# Designing a minibinder for a viral tail tube protein

The target was a tail tube protein from a viral metagenome, possibly just one domain of it. The site comprised a short helical stretch with neighboring strand and loop residues, and the binder was an 81-residue helical miniprotein.

Target sequence: MYDGEQLKYGQVSGGEGGFSVVVAADQTIPAASGKFVKRTGASTATVTLMGAGDTEPMGHLEIEEVTDTSTDGTEVRKCVDDLTAVFRIPINGGTFYEYMKGKKCDLSIASTIQGAALNSTADGVVIIVEGDETNSKWVDVRLNPAKMAQVATA

Starting binder: SDSDDELLREAERLFRLGLAEIAEAPALTKRQFREIVLAYDNEIGEVSDDFANSAEYFAIVNRLYDAKDADEQRAIARERL

Predicted complex (target, then binder):
């Protein structure tokens, strides 16, 4: 479903490079949620929504919402991992101030909504590019390149 | 390590210089305040990312932004000095 010029969450700028992923069973990701995903497990092909404590994003799903309650995890979606891509997500904690531009922050899930946890940096999976100075409802973030490279290769 | 401690001390020194500038100003406009904070935040971040992302640092800077007027800003800065 596509609305007019109301507040839109999702990609707001940058490249759309990415790859196909399978979303795990029993996922609900509302339209207003951020959609950054992690592997469901170390050796699984499926992805799930990232929350607090998660540190290895695969990317951000290119979809308005997920309401899949299937038991088999068969829903295939594009996962944008382009490091130039900027995504608008809600704020789940804290207040946005302009000094936060360029700083990292964590993601958290509140009532199925993935959003930014401002001034929380232990996971540091996204970098703040812009924010809602007026109402502190959203931030625009990009993937933190340092967290994408957390898997050991040598 | 000794070098990590040195960087934290340098970041603390830079923060205290910024706070002193706020505390000693007659009355900063919002623009002047923002320029001071952005300048020292950038310098501190270049010296110690750990300090610039610490809970205490965030708490003080957020309180400075939330201050209702210049008197409260100065009081917050002086409290940390």
């Amino acid at each position: 479903m596509y609305d007019g010029e109301q507040l839109k969450y999702g990609q707001v700028s940058g490249g759309e490079g990415g790859f196909s992923v399978v979303v795990a069973a029993d996922q609900t990701i509302p339209a207003a949620s951020g959609k950054f995903v992690k592997r469901t497990g170390a050796s699984t092909a499926t992805v799930t929504l990232m929350g607090a404590g998660d540190t290895e994003p695969m990317g951000h799903l290119e979809i308005e919402e997920v309401t899949d309650t299937s038991t088999d995890g068969t829903e295939v979606r594009k996962c944008v991992d382009d490091l130039t891509a900027v995504f608008r997500i809600p704020i789940n904690g804290g207040t946005f101030y302009e000094y936060m531009k360029g700083k990292k922050c964590d993601l958290s899930i509140a009532s199925t909504i993935q959003g930014a946890a401002l001034n929380s940096t232990a996971d540091g999976v996204v970098i703040i590019v812009e924010g809602d100075e007026t109402n502190s409802k959203w931030v625009d973030v990009r993937l933190n390149p340092a967290k994408m490279a957390q898997v050991a290769t040598a | 390590s000794d070098s990590d401690d040195e960087l934290l001390r340098e970041a603390e020194r830079l923060f205290r210089l910024g706070l002193a500038e706020i505390a000693e100003a007659p009355a900063l406009t919002k623009r002047q305040f923002r320029e001071i904070v952005l300048a020292y935040d950038n310098e501190i971040g270049e010296v110690s990312d750990d300090f610039a992302n610490s809970a205490e640092y965030f708490a003080i800077v957020n309180r400075l932004y939330d201050a209702k007027d210049a008197d409260e800003q100065r009081a917050i800065a002086r409290e940390r000095l």

On the target, E98, Y99 and M100 lay in the helix, K103 and K104 in a strand, and Y97, N119 and T121 in loops. The starting binder faced them with helices 2, 3 and 4. All structures here, and all gains, losses and neutral effects, were computed estimates rather than measurements. Each trial modified the working design, meaning the best one up to that point.

## Helix 4 and the scaffold behind it

Trial 1 was N62D, in helix 4, where the asparagine packed against target Y97 and hydrogen-bonded to target Y99 and N119. In the starting design, this mutation appeared strongly unfavorable to predicted binding. No reliable bound arrangement emerged. Aspartate has nearly the same shape, but it adds a charge and cannot donate a side-chain hydrogen bond, and either difference could have mattered.

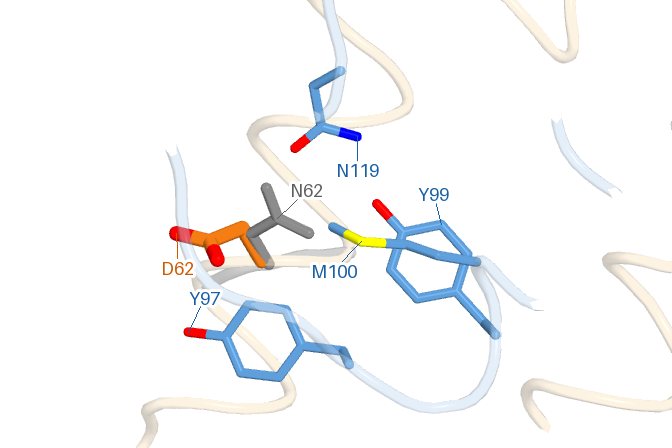
N62D overlaid on the earlier design's pose near target Y97, Y99, M100 and N119, with the old side chain gray, the new one orange and target residues blue. These views use one predicted model apiece and draw its polar contacts as dashes; only those that persist from model to model count as bonds in the text.

Trial 2, L7R, changed a helix 1 leucine that had no lasting contact with the target. The variant performed on par with the working design in the model and was not kept. Arginine also stayed clear of the target, which probably explained the indifference, although binder D66 picked up packing against Y97.

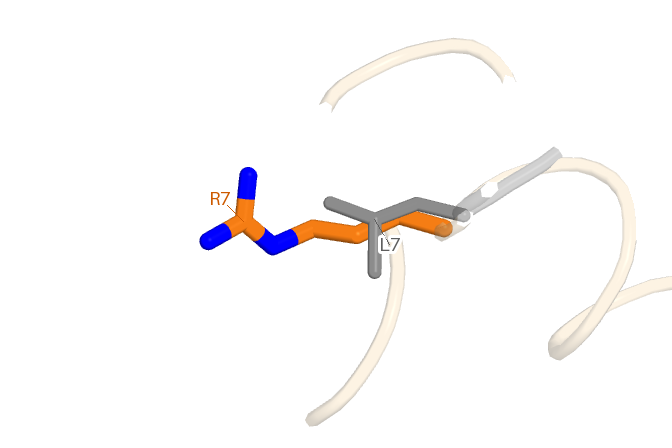
L7R, with no target residue close enough to be drawn.

Trial 3, V61M, replaced a helix 4 valine resting against target Y99. The mutant was expected to bind more tightly and became the working design. Methionine packed on the same tyrosine, while the hydrogen bonds from binder A52's backbone to K103 and from D66 to Y97 disappeared. A longer, flexible side chain may have fitted the ring better.

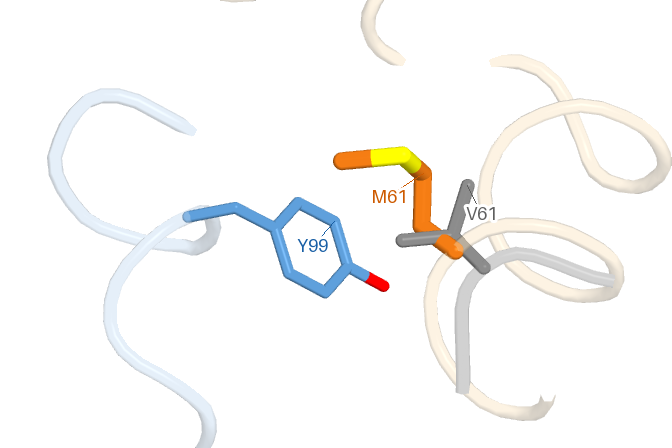
V61M beside target Y99.

## Around the target's lysines

Trial 4, D41L, altered the helix 2 aspartate that formed a salt bridge with target K103. Leucine proved highly unfavorable to modelled binding. The complex could not be placed with any certainty, plausibly because a hydrocarbon side chain offered the lysine no polar partner.

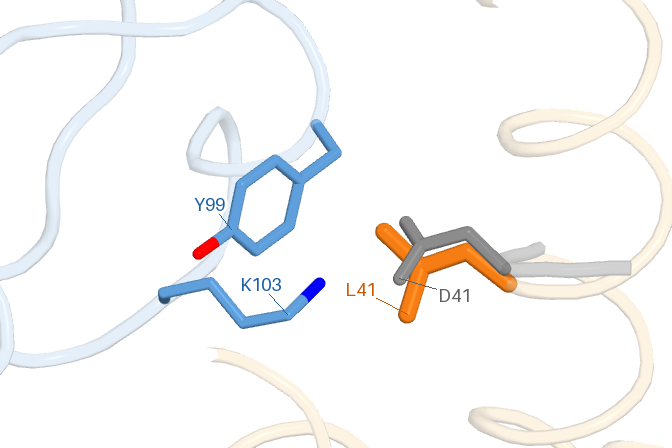
D41L overlaid on the earlier design's pose, with target Y99 and K103.

Trial 5 was N53F/F58I. N53, in helix 3, had packed on target T121, and F58, in helix 4, on N119. The pair performed worse than the working design in the calculation. F53 spread across K103, K104 and T121, but I58 only grazed Y99 and N119, and binder D49 lost its salt bridge to K104. The added packing may not have repaid those losses, though neither mutation could be blamed individually.

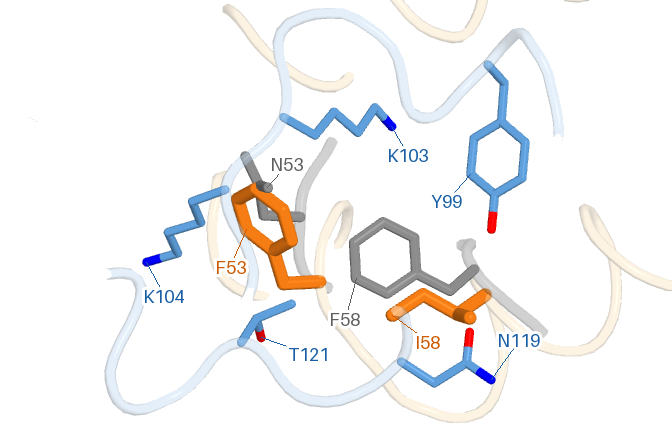
N53F/F58I among target Y99, K103, K104, N119 and T121.

Trial 6, D41N, returned to the aspartate paired with target K103. This mutant was predicted to bind more strongly and was carried forward alongside V61M. Asparagine hydrogen-bonded to K103, packed on Y99 and formed a hydrogen bond with the Y99 backbone. An amide can both donate and accept, so it likely satisfied the lysine and the backbone together. Given the leucine result, polarity seemed to matter more than charge.

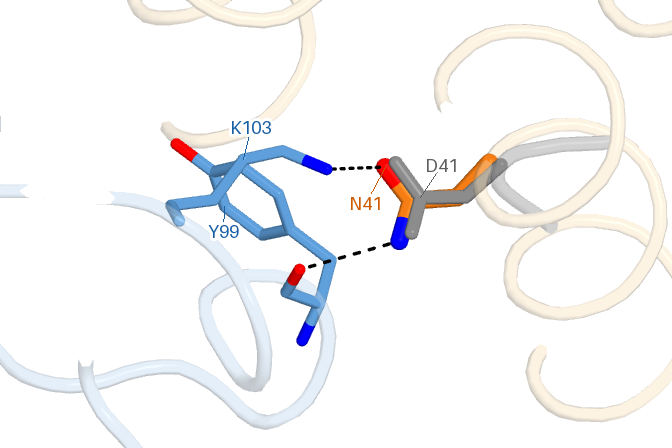
D41N with target Y99 and K103.

## The face over Y97, E98 and Y99

Trial 7 was L38Y/N62E. L38, in helix 2, had lain against target E98 and Y99, while N62 had its contacts with Y97, Y99 and N119. The combination looked severely detrimental to computed binding. Y38 made no consistent contact, and E62 kept only the packing on Y97. The N41 bond to K103 and F58's packing on Y99 also went, despite new packing by R34, N53 and Y65. Losing the amide at 62 was a plausible cause, but L38Y could have contributed.

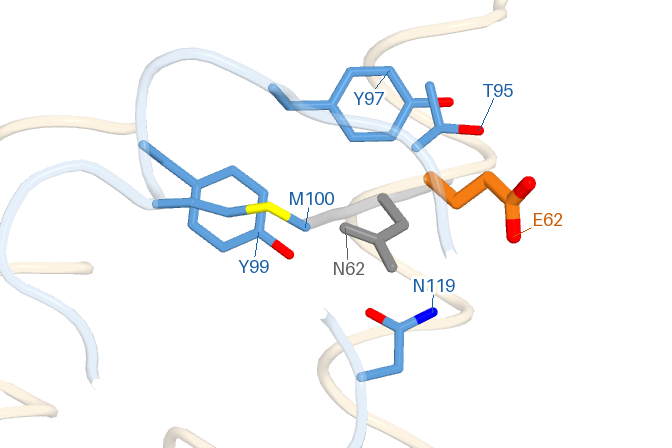
N62E with target T95, Y97, Y99, M100 and N119.

Trial 8, Y65F/D66N, changed neighbors in helix 4: Y65 packed on target Y97 and Y99, and D66 just brushed Y97. The variant did far worse than the working design in the model. It yielded no trustworthy pose, so contacts could not show whether the missing hydroxyl, the missing charge or both were responsible.

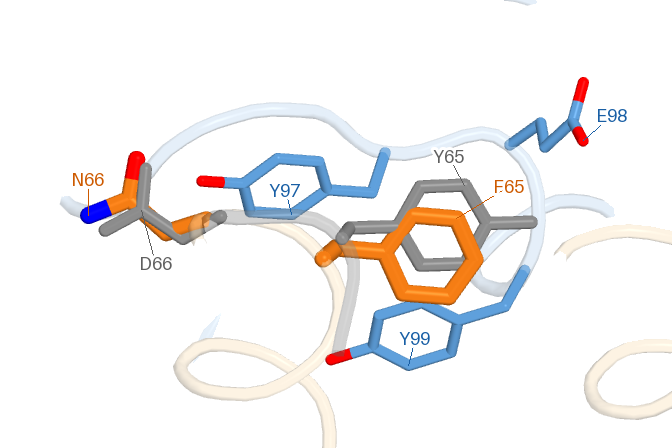
Y65F/D66N with target Y97, E98 and Y99.

Trial 9, Y57A, shortened a helix 4 tyrosine that packed on target Y99 in the working design. The mutant was expected to bind much more weakly. No dependable complex was found, suggesting that the ring provided support for Y99 that a methyl group could not.

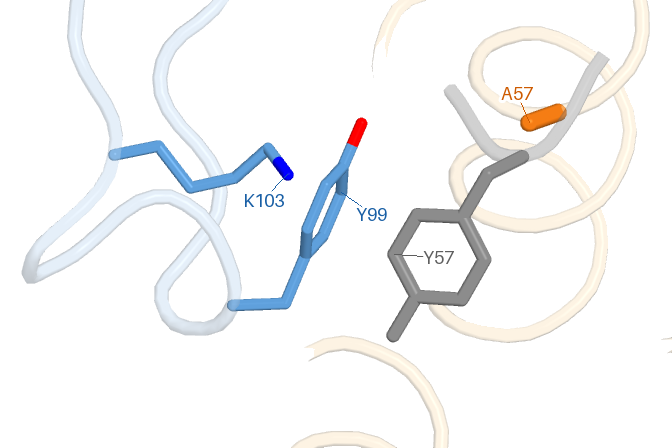
Y57A near target Y99 and K103.

Trial 10 repeated N62D, now alongside M61 and N41, with the asparagine still packing on Y97 and bonding to Y99 and N119. Again the mutation appeared very unfavorable to predicted binding. This time there was a pose to inspect, and aspartate only skimmed those target residues. F58 also came off Y99, although R34 and N53 gained packing on E98 and T121. The amide's hydrogen bonding apparently mattered, since matching its shape was insufficient.

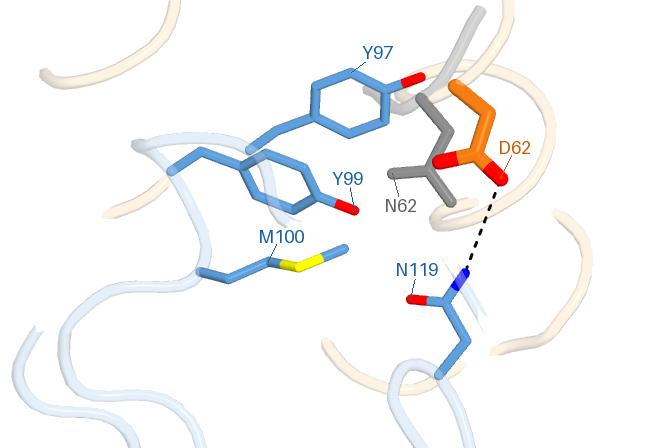
N62D with target Y97, Y99, M100 and N119.

Trial 11, N62Y, put an aromatic ring in place of that same hydrogen-bonding asparagine. The variant fell far below the working design in the calculation. Its placement on the target was unresolved. Tyrosine was probably too bulky to reproduce the bonds to Y99 and N119, which the acidic replacements had also failed to preserve.

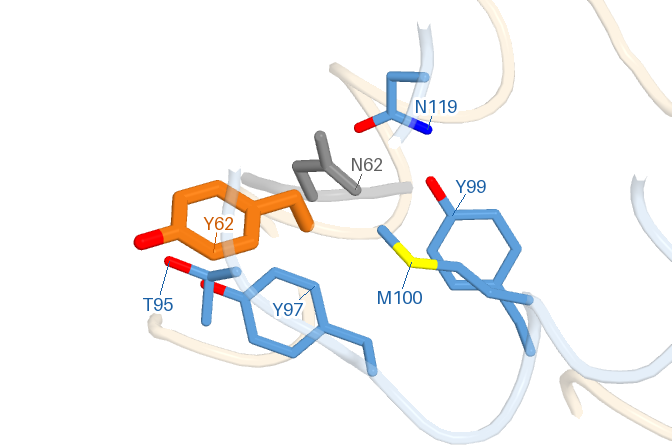
N62Y overlaid on the earlier design's pose, with target T95, Y97, Y99, M100 and N119.

Trial 12, Y57R, revisited the binder tyrosine lying against target Y99. This mutant was predicted to bind far less well. The binder shifted, and arginine sat close to the likewise positive K103. Repulsion may have added to the cost, but the loss common to arginine and alanine was the aromatic packing.

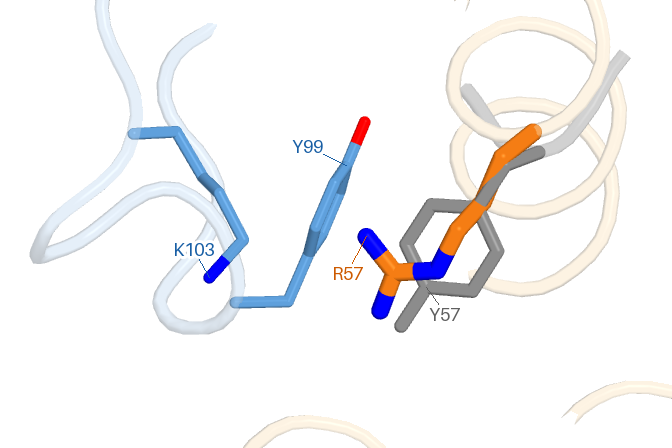
Y57R with target Y99 and K103.

Trial 13, M61I, exchanged the methionine on target Y99 for another hydrophobic residue. The swap seemed strongly unfavorable to modelled binding. Yet isoleucine still packed on Y99, R34 gained a salt bridge to target E133, and A52's backbone bonded to K103, so the contacts did not explain the drop. Isoleucine and valine both branch next to the backbone, which might suit this helical position less well than methionine's unbranched chain.

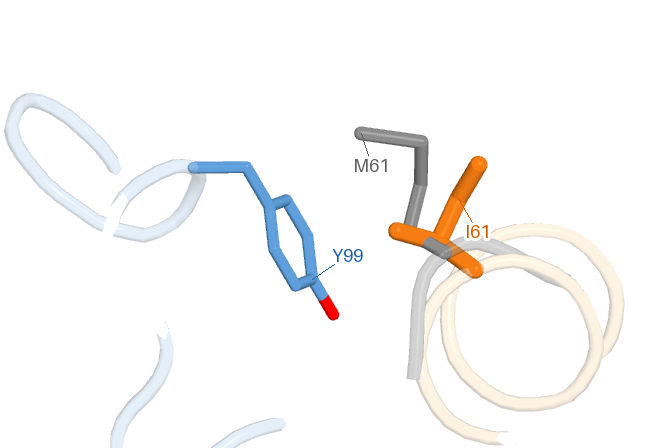
M61I beside target Y99.

Trial 14, L38T, replaced the leucine touching target E98 and Y99. The variant roughly matched the working design in the model and was not adopted. Threonine had no persistent target contact, but R34 gained packing on E98 and a salt bridge to E133, and Y65 hydrogen-bonded to E98. Either the leucine contributed little or these contacts compensated.

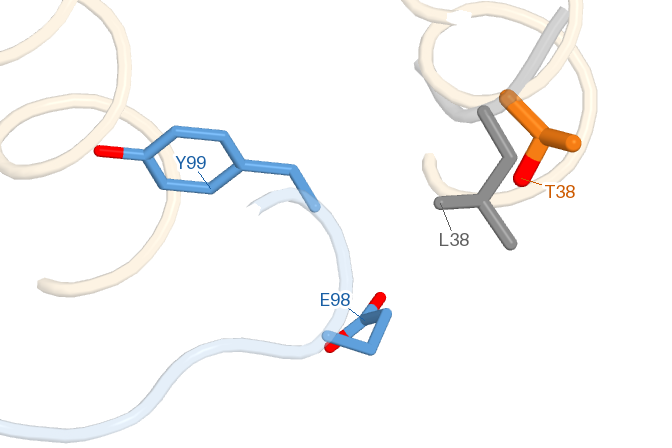
L38T near target E98 and Y99.

## Helices 2, 3 and 4 around the site

Trial 15 was A52E/Y65R. A52, in helix 3, had only fleeting contact with target K103, whereas Y65 lay on Y97 and Y99. The mutant was expected to bind far more weakly. No convincing pose was obtained. Losing the ring at 65 could have been the cause, but its effect was inseparable from that of the glutamate.

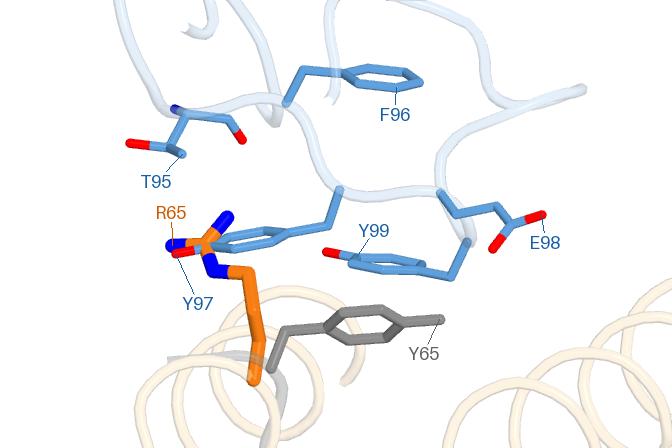
Y65R overlaid on the earlier design's pose, with target T95, F96, Y97, E98 and Y99.

Trial 16, N41V, replaced the asparagine that packed on target Y99 and bonded to its backbone and to K103. Valine appeared highly unfavorable to computed binding. It hardly reached Y99, and L38 lost its packing there too, despite added contacts from A52, N53 and D66. Like leucine, valine had no way to form the polar interactions this position seemed to need.

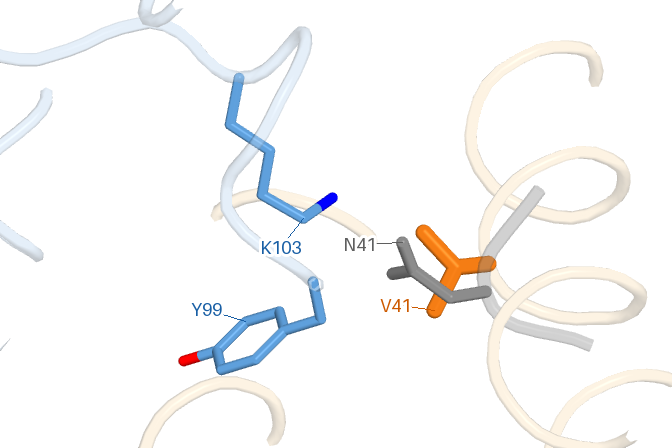
N41V with target Y99 and K103.

Trial 17, Y65Q, changed only the binder tyrosine spanning target Y97 and Y99. The variant performed far worse than the working design in the prediction. Glutamine still packed on both, so the contacts alone did not account for it. A broad, rigid ring may have covered them better, although the earlier Y65F/D66N result left open whether a ring alone was enough.

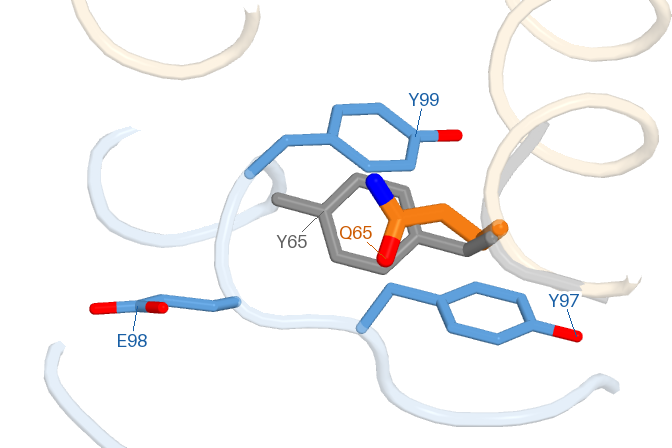
Y65Q with target Y97, E98 and Y99.

Trial 18 was D4E/D66E. D4, in helix 1, had no regular target contact, and D66 only grazed target Y97. The mutant was predicted to bind more tightly and became the working design. E4 remained away from the interface, while E66 both packed on and hydrogen-bonded to Y97. The extra methylene plausibly gave the carboxylate the reach it needed, though no trial separated the two mutations.

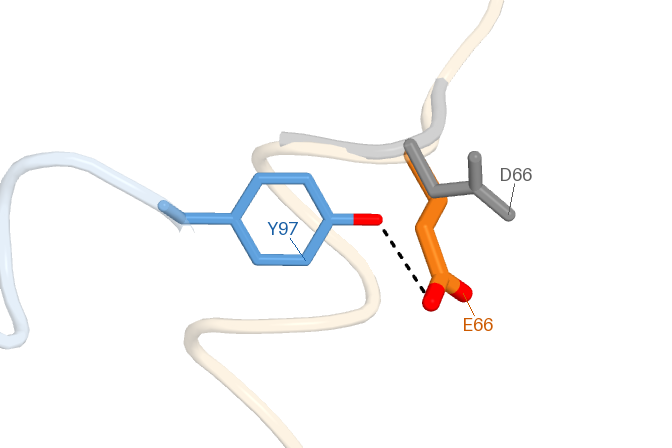
D66E beside target Y97.

Trial 19 was N53F/E66K. N53 now packed on target K103 and K104 and bonded to the K104 backbone, while E66 engaged Y97. Together the mutations appeared very unfavorable to predicted binding. The model produced no credible complex. Phenylalanine could not make the backbone bond and lysine reversed the charge beside Y97, so either or both may have been responsible.

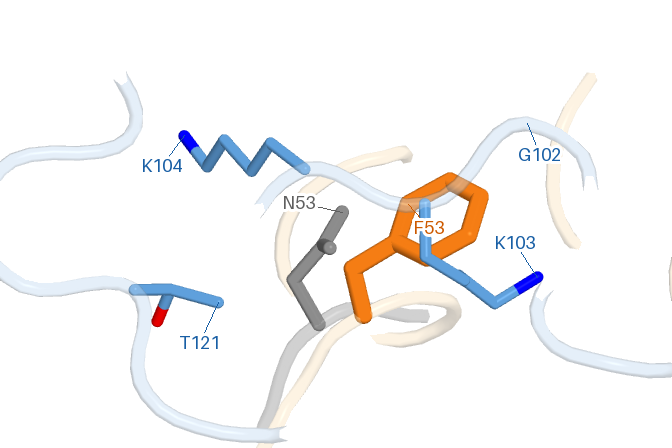
N53F overlaid on the earlier design's pose, with target G102, K103, K104 and T121.

## The resulting interface

The best design came from trial 18 and carried D4E/D41N/V61M/D66E. It was predicted to be far better than the start, with a confidently modelled interface.

Final binder: SDSEDELLREAERLFRLGLAEIAEAPALTKRQFREIVLAYNNEIGEVSDDFANSAEYFAIMNRLYEAKDADEQRAIARERL

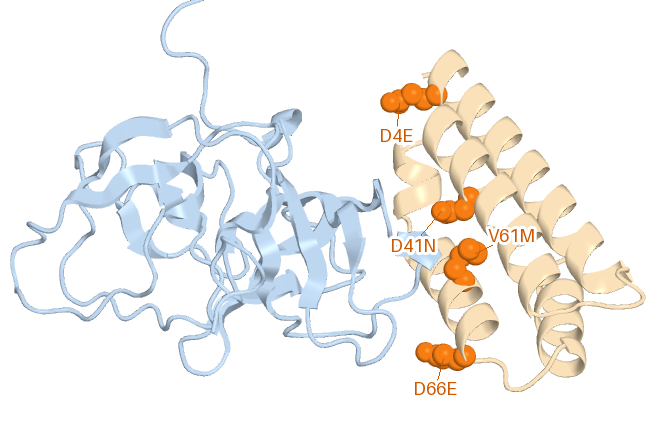
The whole final complex, with the target pale blue, the binder pale orange and side chains that differ from the start as orange spheres.

The predictions favored a binder built around target Y99, with aromatic Y57, F58 and Y65 and flexible M61 packed against it. They also favored small amides at binder positions 41 and 62, with N41 linking the Y99 backbone to K103 and N62 bonding to Y99 and N119. Around the edge, the preferred design paired R34 with target E98, D49 and N53 with K104, and E66 with Y97, though none of those binder residues was mutated alone. Positions 7 and 38 each tolerated a substitution.

The changes to avoid, according to the predictions, were leucine or valine at 41, acidic or bulky residues at 62, isoleucine at 61, and loss of the tyrosine at 57 or 65. Phenylalanine at 53, isoleucine at 58 and lysine at 66 were also suspect, but only on the evidence of paired mutations.